# Side-chain replacements in a minibinder against RsfS

The target is the bacterial ribosomal silencing factor RsfS.

Target sequence: MTAAELADNIAQLGLEKKGDQICTLDVRGLSHVTDYFVIMSADSEVQLRAIADNIEKKLKEDFNQSIYHREGQDSSSWILLDYIDVVVHLFRKEAREYYGLERLWADAKFKWITEENVNEQ

Starting binder sequence: MTEEEKKQAEAIQEVMKAIEKIVKEAIEVGKKAEPPDLEELKDLFEAKMIALIKEEYPDLKPEPVKFFLRYGKDELGRAFYKIKKELKQ

Computed backbone of the complex, before any changes:
């Protein structure tokens, strides 16, 4: 599975679990440490964990894709899932604006994943 | 946003930019080490980040500082994984 396909699969899994404002960022040629980011929002810490757990479980079960590293803080509004060539950032909405990864990587090629464009597939 | 929230957000963006520079420098140090040591690279990164924050951004709240350290250490771990994979080939 390519890094682009992995990023798309992760975005789809996020959408299935009601992740919001889901995008992939193609950072090849910009980042020295990965190929894609997947960024999405959730409304609560519980939802962040539910999305993260589902992504990790489904990637392992359905694609035999093991996670490299996972970061998260119990009191935080952020979870990171690291798949080497794709890095997933799950944020509560306030934290997403606050840390501004999209602004940091504004030169990336953004792809927004919505139910409208997914349902046509 | 309040004036204080704006100052925090501006500082956070500057620190985020600095993270990428410091990680890049740590990667170059790691490429020269024999053998490379990920824990030493993480310690170097943390020391540089804490020094920067204390000197330039002493009013940052603790939660963003924890985020910066974890975000940057993950980048180092991923970079180090790629370096080790290349060396074994």
């Amino acid at each position: 599975m390519t890094a682009a396909e992995l990023a798309d699969n992760i975005a789809q899994l996020g959408l299935e679990k009601k992740g919001d404002q889901i995008c992939t960022l193609d950072v090849r040629g910009l980042s020295h440490v990965t190929d894609y980011f997947v960024i999405m929002s959730a409304d609560s810490e519980v939802q962040l964990r539910a999305i993260a757990d589902n992504i990790e479980k489904k990637l392992k079960e359905d694609f035999n894709q093991s996670i490299y590293h996972r970061e998260g803080q119990d009191s935080s509004s952020w979870i990171l899932l690291d798949y080497i060539d794709v890095v997933v950032h799950l944020f509560r909405k306030e934290a997403r604006e606050y840390y501004g990864l999209e602004r940091l990587w504004a030169d990336a090629k953004f792809k927004w994943i919505t139910e409208e464009n997914v349902n046509e597939q | 946003m309040t004036e204080e929230e704006k100052k925090q957000a501006e500082a956070i963006q500057e620190v985020m930019k600095a993270i990428e520079k410091i990680v890049k420098e740590a990667i170059e140090v790691g490429k020269k080490a024999e053998p490379p040591d990920l824990e030493e690279l993480k310690d170097l990164f943390e020391a540089k980040m804490i020094a920067l924050i204390k000197e330039e951004y002493p009013d940052l709240k603790p939660e963003p500082v924890k985020f910066f350290l974890r975000y940057g250490k993950d980048e180092l771990g991923r970079a180090f994984y790629k370096i080790k994979k290349e060396l074994k080939q």

All structures and binding effects described here, however plausible, are computed predictions rather than measurements.

## Step 1: Arginine in place of Lys66

Given arginine in place of the binder's Lys66, the variant is expected to fall far short of the starting design in binding RsfS. Neither side chain makes a lasting contact with the target from this position in helix 3, and both are positively charged, so the contacts do not explain the loss. The starting sequence remains the working design.

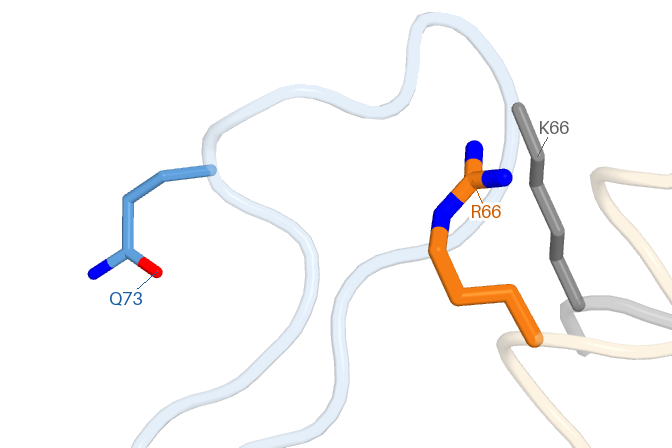
Arginine in place of Lys66 near target Gln73, with the old side chain gray, the new one orange and target residues blue. Only one of the repeated predictions is pictured each time, with dashes for its possible hydrogen bonds; some don't hold up in repeat predictions, and the text doesn't count them.

## Step 2: Tyrosine in place of Phe67

Tyrosine in place of Phe67, in helix 3, leaves the binder's predicted hold much looser. Phenylalanine rests against the target's Trp78, Phe91 and Tyr99, whereas the variant cannot be placed reliably on RsfS. This aromatic cluster may have no room or hydrogen-bond partner for the added hydroxyl. Phe67 stays.

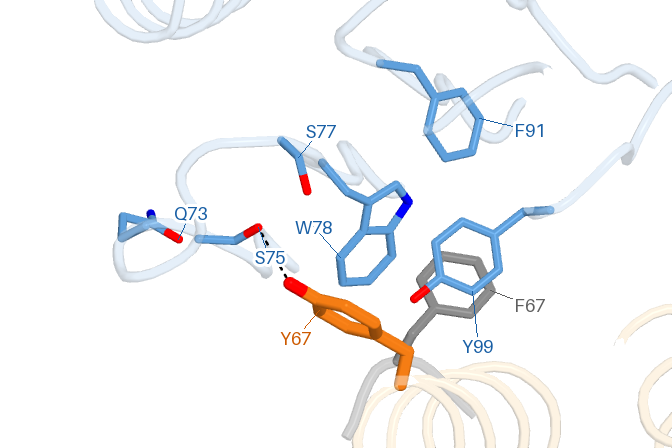
Tyrosine in place of Phe67, with target Trp78, Phe91 and Tyr99.

## Step 3: Histidine in place of Tyr71

With histidine in place of Tyr71, computed engagement of the target is greatly reduced. Tyrosine reaches from helix 3 to the target's His89 and Leu101; histidine only grazes His89. The smaller, more polar ring probably leaves this partly hydrophobic site underfilled, and tyrosine is retained.

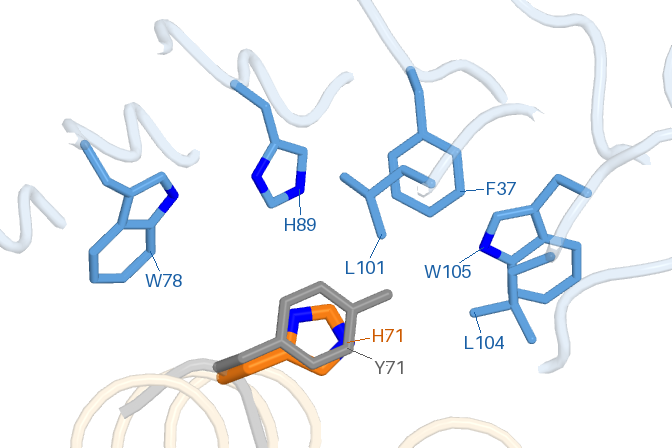
Histidine in place of Tyr71, with target His89, Leu101 and Trp105.

## Step 4: Methionine in place of Arg78

With methionine in place of Arg78, predicted affinity drops sharply. This helix 3 arginine forms a salt bridge with the target's Asp82, hydrogen-bonds to the backbone of Val33, and lies against Val33, Thr34, Ile84 and Val87. Methionine offers a long nonpolar chain but can supply neither polar interaction, which may be why no dependable binding arrangement emerges. Arg78 stays.

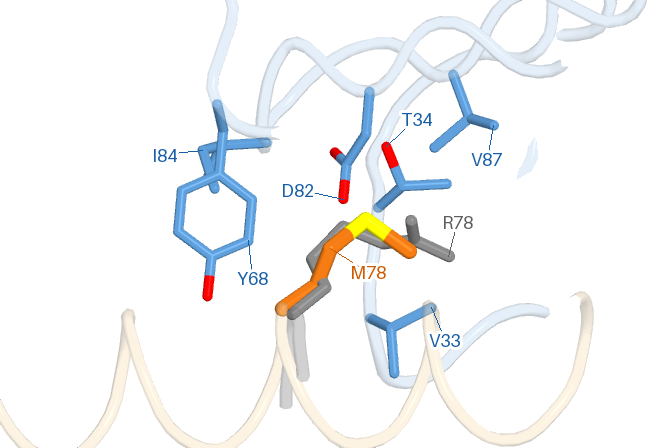
Methionine in place of Arg78, with target Val33, Thr34, Asp82, Ile84 and Val87.

## Step 5: Glycine in place of Tyr81

Modelling glycine in place of Tyr81 suggests far poorer binding. The contacts of the ring with the target's Tyr68 and Ile84 vanish. So do the backbone hydrogen bond from binder Gly77 to target Tyr68 and the salt bridge from binder Lys82 to target Asp85. Glycine likely both strips away buried surface and loosens this part of helix 3, and it is discarded.

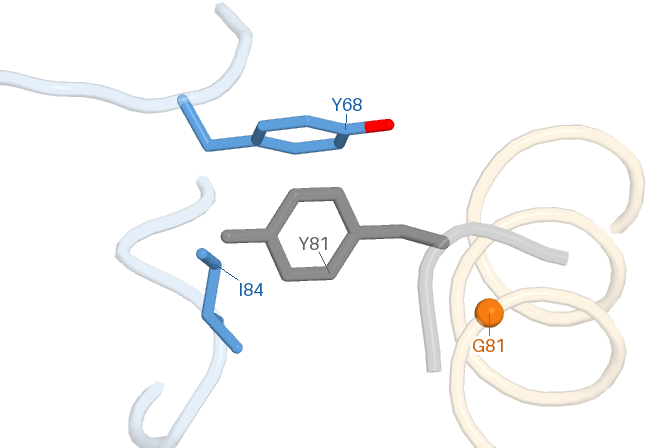
Glycine in place of Tyr81, with target Tyr68 and Ile84.

## Step 6: Methionine in place of Gly77

Once methionine stands in place of Gly77, predicted binding is enhanced. The backbone hydrogen bond to the target's Tyr68 persists, and the new side chain settles against Tyr68 and His69. Elsewhere, binder Tyr71 gains a hydrogen bond to target Trp105. The added contacts may help, as may the removal of a flexible glycine from helix 3. Met77 joins the working design.

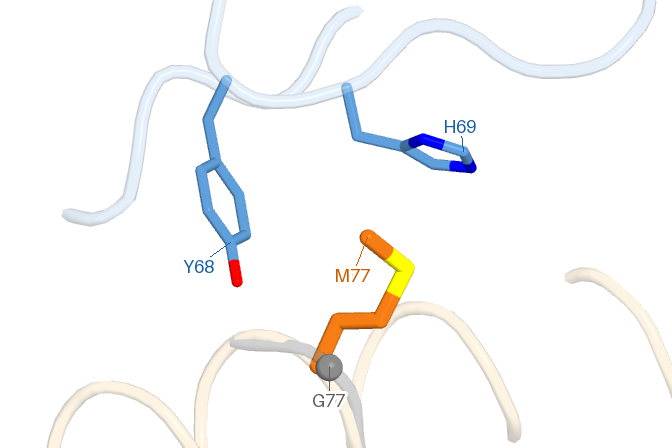
Methionine in place of Gly77, with target Tyr68 and His69.

## Step 7: Lysine in place of Glu20 and isoleucine in place of Lys24

Given lysine in place of Glu20 and isoleucine in place of Lys24, both in helix 1, the variant is expected to bind far less well than the working design. Lys20 keeps glutamate's contact with the target's Trp105 and adds Leu104, but Ile24 loses lysine's contact with His32.

Although binder Met16 now reaches target Leu101, helix 3 gives up contacts with target Glu71 and Asp82, along with its hydrogen bond to Trp105. The loss cannot be assigned to either replacement alone, and neither is kept.

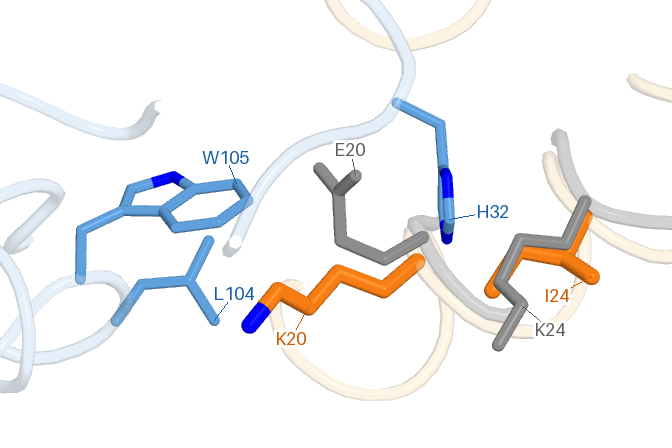
Lysine in place of Glu20 and isoleucine in place of Lys24, with target His32, Leu104 and Trp105.

## Step 8: Aspartate in place of Val29

Aspartate in place of Val29 leaves the modelled hold much looser. Neither residue engages the target from this helix 1 position, yet binder Tyr71, Glu75 and Met77 lose interactions with target Trp105, Val33 and Tyr68, respectively. A charged residue that is poorly suited to helices may disturb the binder's own fold. Val29 stays.

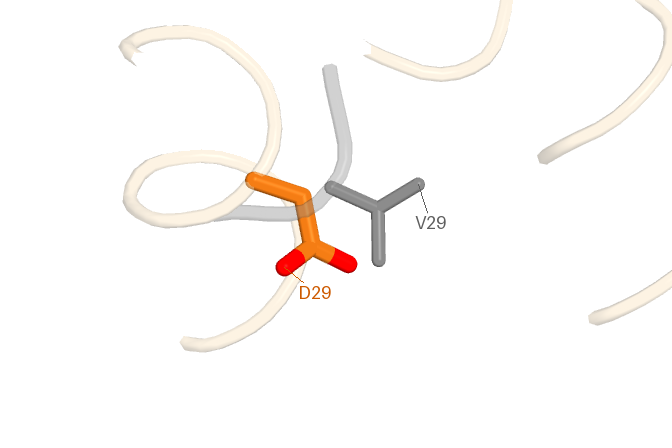
Aspartate in place of Val29, with no target residue near enough to be drawn.

## Step 9: Arginine in place of Lys66 and Tyr71

With arginine in place of both Lys66 and Tyr71, predicted engagement falls far below that of the working design. In that design, Lys66 now forms a salt bridge with the target's Asp74, while Tyr71 touches His89 and Leu101 and bonds to Trp105. The variant has no trustworthy placement on RsfS. A charge beside Leu101 may be costly, but Arg66 alone also fared badly in the starting design, so the cause is unresolved. Both replacements are dropped.

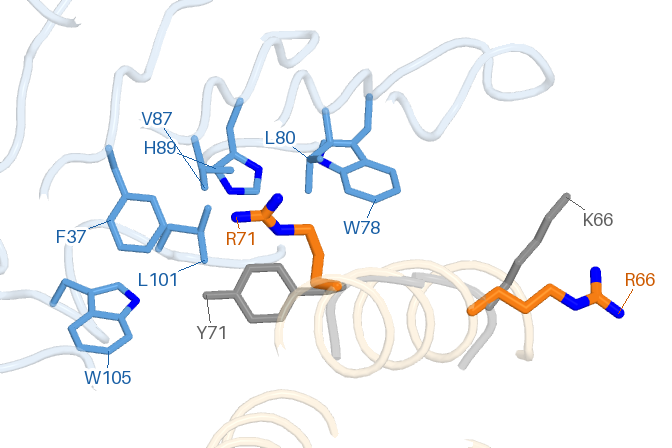
Arginine in place of Lys66 and Tyr71, laid onto the earlier design's pose, with target His89, Leu101 and Trp105.

## Step 10: Asparagine in place of Arg78

With asparagine in place of Arg78, computed affinity goes down steeply, and the model of the complex becomes uncertain. Asparagine can donate hydrogen bonds, but it is neutral and probably too short to link the target's Asp82 with the Val33 backbone. Taken with the methionine result, this suggests that the site needs reach and a charged, hydrogen-bonding tip together. Arginine is retained.

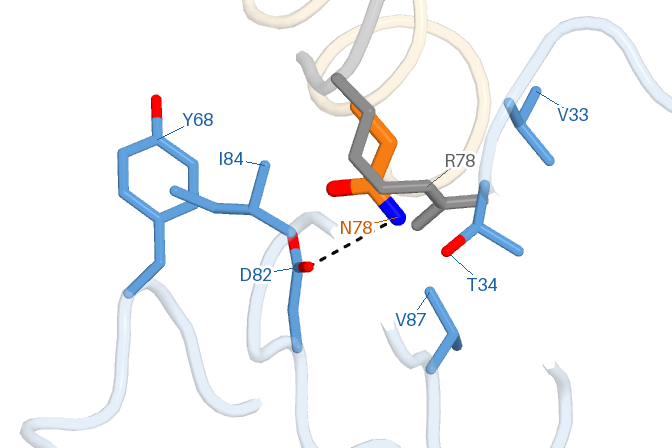
Asparagine in place of Arg78, with target Val33, Asp82, Ile84 and Val87.

## Step 11: Isoleucine in place of Phe67

Modelling isoleucine in place of Phe67 suggests poorer binding. Isoleucine still meets the target's Trp78 and Tyr99 but misses Phe91, and binder Tyr71 loses its bond to target Trp105. New helix 1 contacts with target Tyr98, Gly100 and His32 do not compensate. Since tyrosine also fared poorly, the site seems to prefer a flat, wholly nonpolar ring, and Phe67 stays.

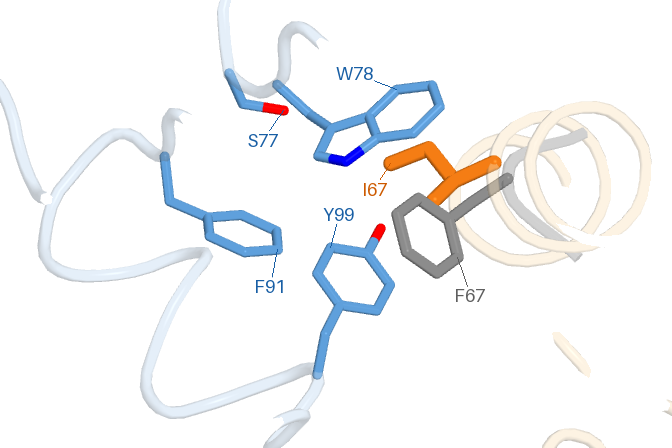
Isoleucine in place of Phe67, with target Trp78, Phe91 and Tyr99.

## Step 12: Asparagine in place of Asp74

Once asparagine stands in place of the binder's Asp74, predicted binding is reduced. This helix 3 aspartate lies against the target's Leu80 and close to the like charge of Asp82. Asparagine keeps the Leu80 contact and hydrogen-bonds to Asp82, which looks favorable, but the bond from binder Tyr71 to target Trp105 disappears. The local contacts do not explain the decline; perhaps the aspartate helps position the binder's nearby Arg78. Aspartate is kept.

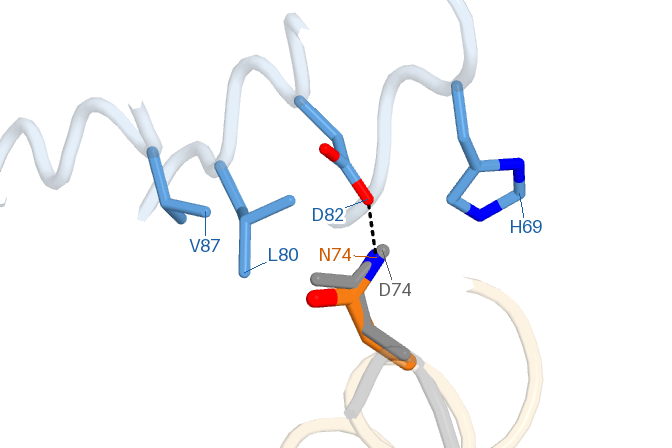
Asparagine in place of binder Asp74, with target His69, Leu80 and Asp82.

## Step 13: Isoleucine in place of Gln13 and tyrosine in place of Glu75

Given isoleucine in place of Gln13 and tyrosine in place of Glu75, the variant is expected to fall far short of the working design. Gln13, in helix 1, hydrogen-bonds to the backbone of the target's Tyr99, and Glu75, in helix 3, touches Val33. The variant cannot be positioned with any certainty. Isoleucine cannot make glutamine's bond, and tyrosine may crowd the Val33 loop, but their effects cannot be separated. Neither is carried forward.

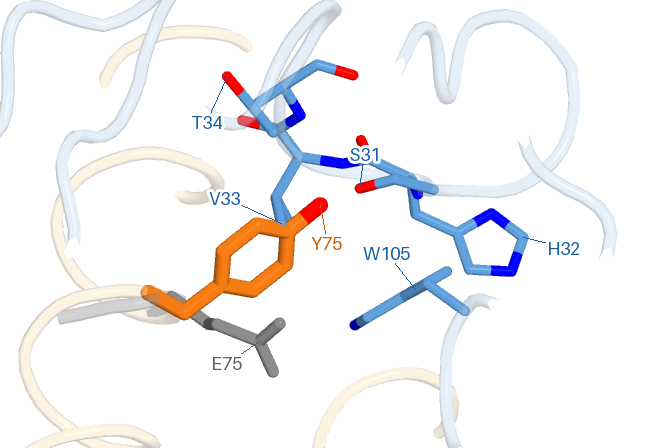
Tyrosine in place of Glu75, laid onto the earlier design's pose, with target His32, Val33 and Thr34.

## Step 14: Valine in place of Glu20

Valine in place of Glu20 leaves the predicted hold looser. The contact at this position moves from the target's Trp105 to Leu104. Binder Gln13 and Phe68 gain interactions with target Tyr98 and Tyr99, but binder Arg70 loses its salt bridge to target Glu71, and binder Tyr71 its bond to Trp105. The short, branched side chain may shift how the helices sit on RsfS. Glu20 stays.

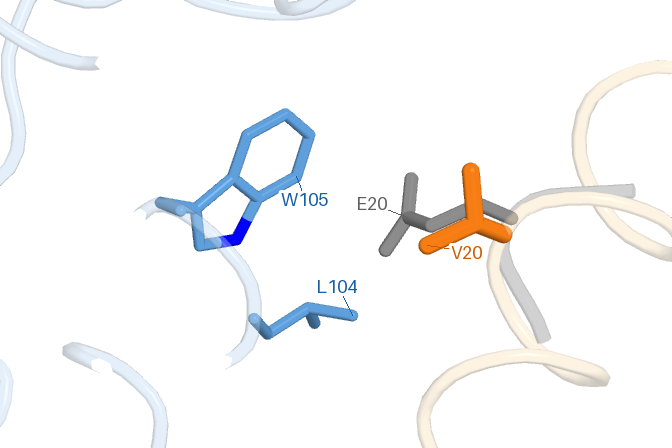
Valine in place of Glu20, with target Leu104 and Trp105.

## Step 15: Serine in place of Ala9 and leucine in place of Met16

With serine in place of Ala9 and leucine in place of Met16, both in helix 1, computed engagement improves. Alanine has no lasting target contact, whereas serine nestles against Tyr98 and hydrogen-bonds to its backbone and to Arg103. Leucine preserves methionine's contact with target Leu104.

Binder Gln8 also reaches target Tyr98, and Gln13 adds bonds to the backbones of target Gly100 and Leu104. A small hydroxyl seems well suited to this polar edge, but neither replacement is tested alone, so the credit belongs to the pair. Both enter the working design.

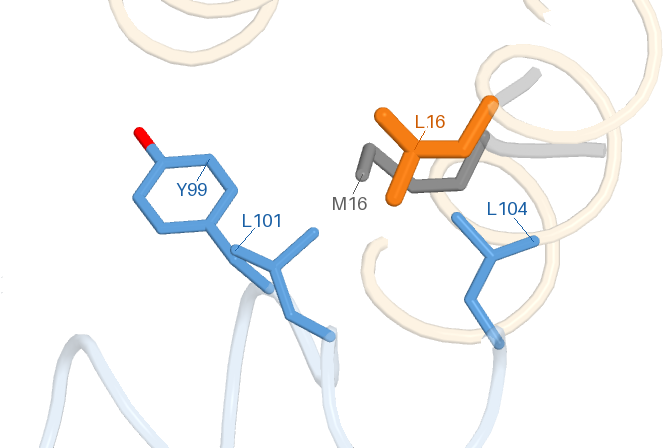
Leucine in place of Met16, with target Tyr99, Leu101 and Leu104.

## Step 16: Methionine in place of Lys84

With methionine in place of Lys84, predicted affinity holds about steady. Neither side chain engages the target from this position in helix 3, so the charge here probably matters little to the interface. The working design keeps lysine.

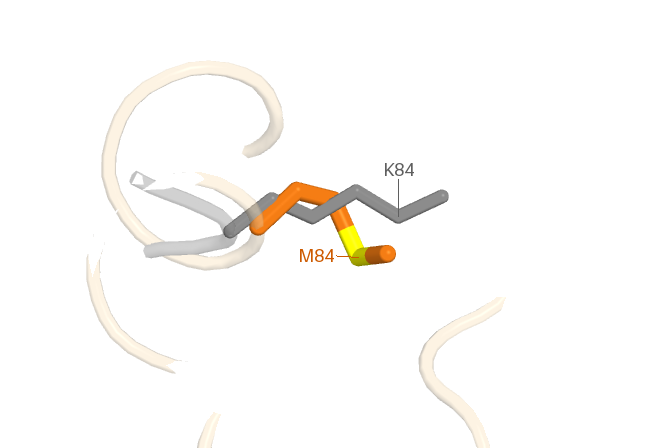
Methionine in place of Lys84, with no target residue near enough to be drawn.

## Step 17: Valine in place of Phe68

Modelling valine in place of Phe68 suggests better binding. Neither residue has a persistent target contact, but the neighboring Phe67 in helix 3 now reaches target Leu101, and binder Glu5 meets target Tyr98. The effect appears indirect: a smaller side chain may let the helices settle more closely onto RsfS. Val68 is carried forward.

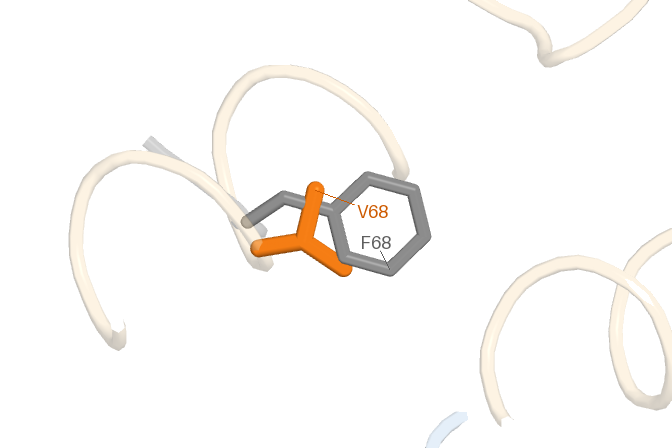
Valine in place of Phe68, with no target residue near enough to be drawn.

## Step 18: Arginine in place of Lys73

Once arginine stands in place of Lys73, in helix 3, predicted binding is essentially unaltered. Lysine has no regular partner on RsfS. Arginine forms a salt bridge with the target's Glu71, but binder Arg70 loses its own bridge to that residue. One ion pair apparently just substitutes for another, and Lys73 stays.

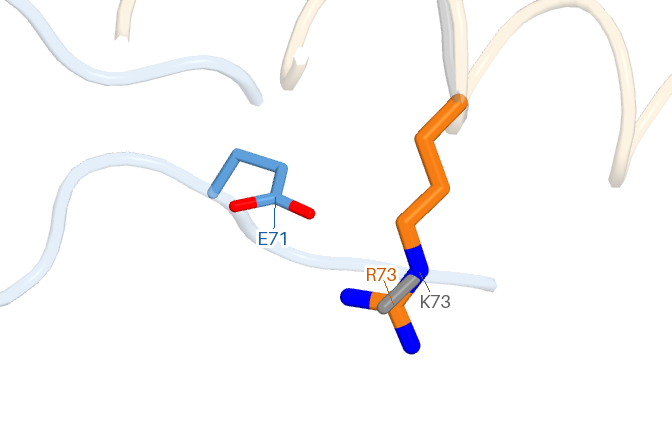
Arginine in place of Lys73, with target Glu71.

## Step 19: Asparagine in place of Met77

Given asparagine in place of Met77, the variant is expected to roughly equal the working design. The backbone bond to the target's Tyr68 survives, while the side-chain contacts with Tyr68 and His69 go. Binder Asp74 also loses touch with target His69, and binder Lys82 gains a bond to the backbone of target Val33. Methionine's contacts thus seem dispensable, and its earlier benefit may owe more to the removal of glycine. Met77 is retained.

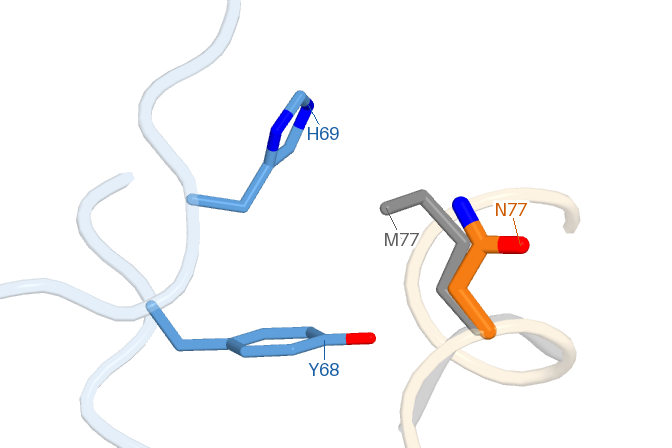
Asparagine in place of Met77, with target Tyr68 and His69.

## The resulting design

The best design is that of step 17, which carries Ser9, Leu16, Val68 and Met77. It is predicted to bind far better than the starting design, and its interface is modelled with confidence.

Final binder sequence: MTEEEKKQSEAIQEVLKAIEKIVKEAIEVGKKAEPPDLEELKDLFEAKMIALIKEEYPDLKPEPVKFVLRYGKDELMRAFYKIKKELKQ

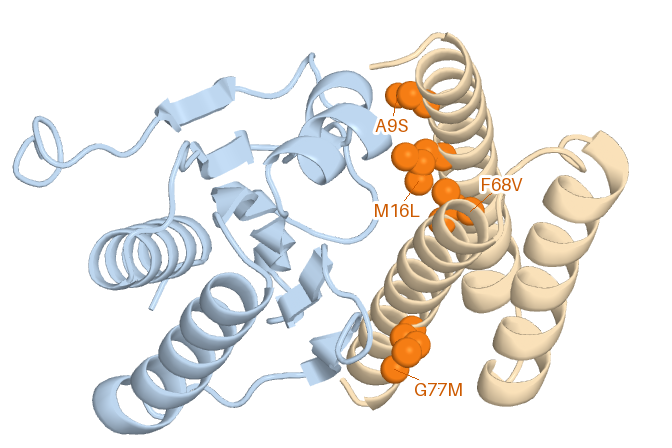
The whole final complex, with the target pale blue, the binder pale orange and side chains that differ from the start as orange spheres.

## What RsfS asks of a binder

The predictions favor a helix 3 that presents phenylalanine at position 67 to the target's Trp78, Phe91 and Tyr99, and tyrosine at 71 to His89, Leu101 and Trp105. They also favor arginine at 78, linking target Asp82 to the Val33 backbone, and a large ring at 81 against target Tyr68 and Ile84. Every replacement tried at these positions lowers predicted binding. Position 77 accepts methionine or asparagine, and the smaller valine is preferred to phenylalanine at 68.

In helix 1, the models favor Ser9 together with Leu16, alongside a Gln13 that bonds to the target backbone at Tyr99, Gly100 and Leu104. They prefer glutamate to valine at position 20, beside target Trp105.

The predictions argue against glycine at 77 or 81, aspartate at 29 and arginine at 66. They also discourage exchanging the binder's Asp74 for asparagine merely because it faces a like charge, and they give no reward for a salt bridge that only displaces an existing one.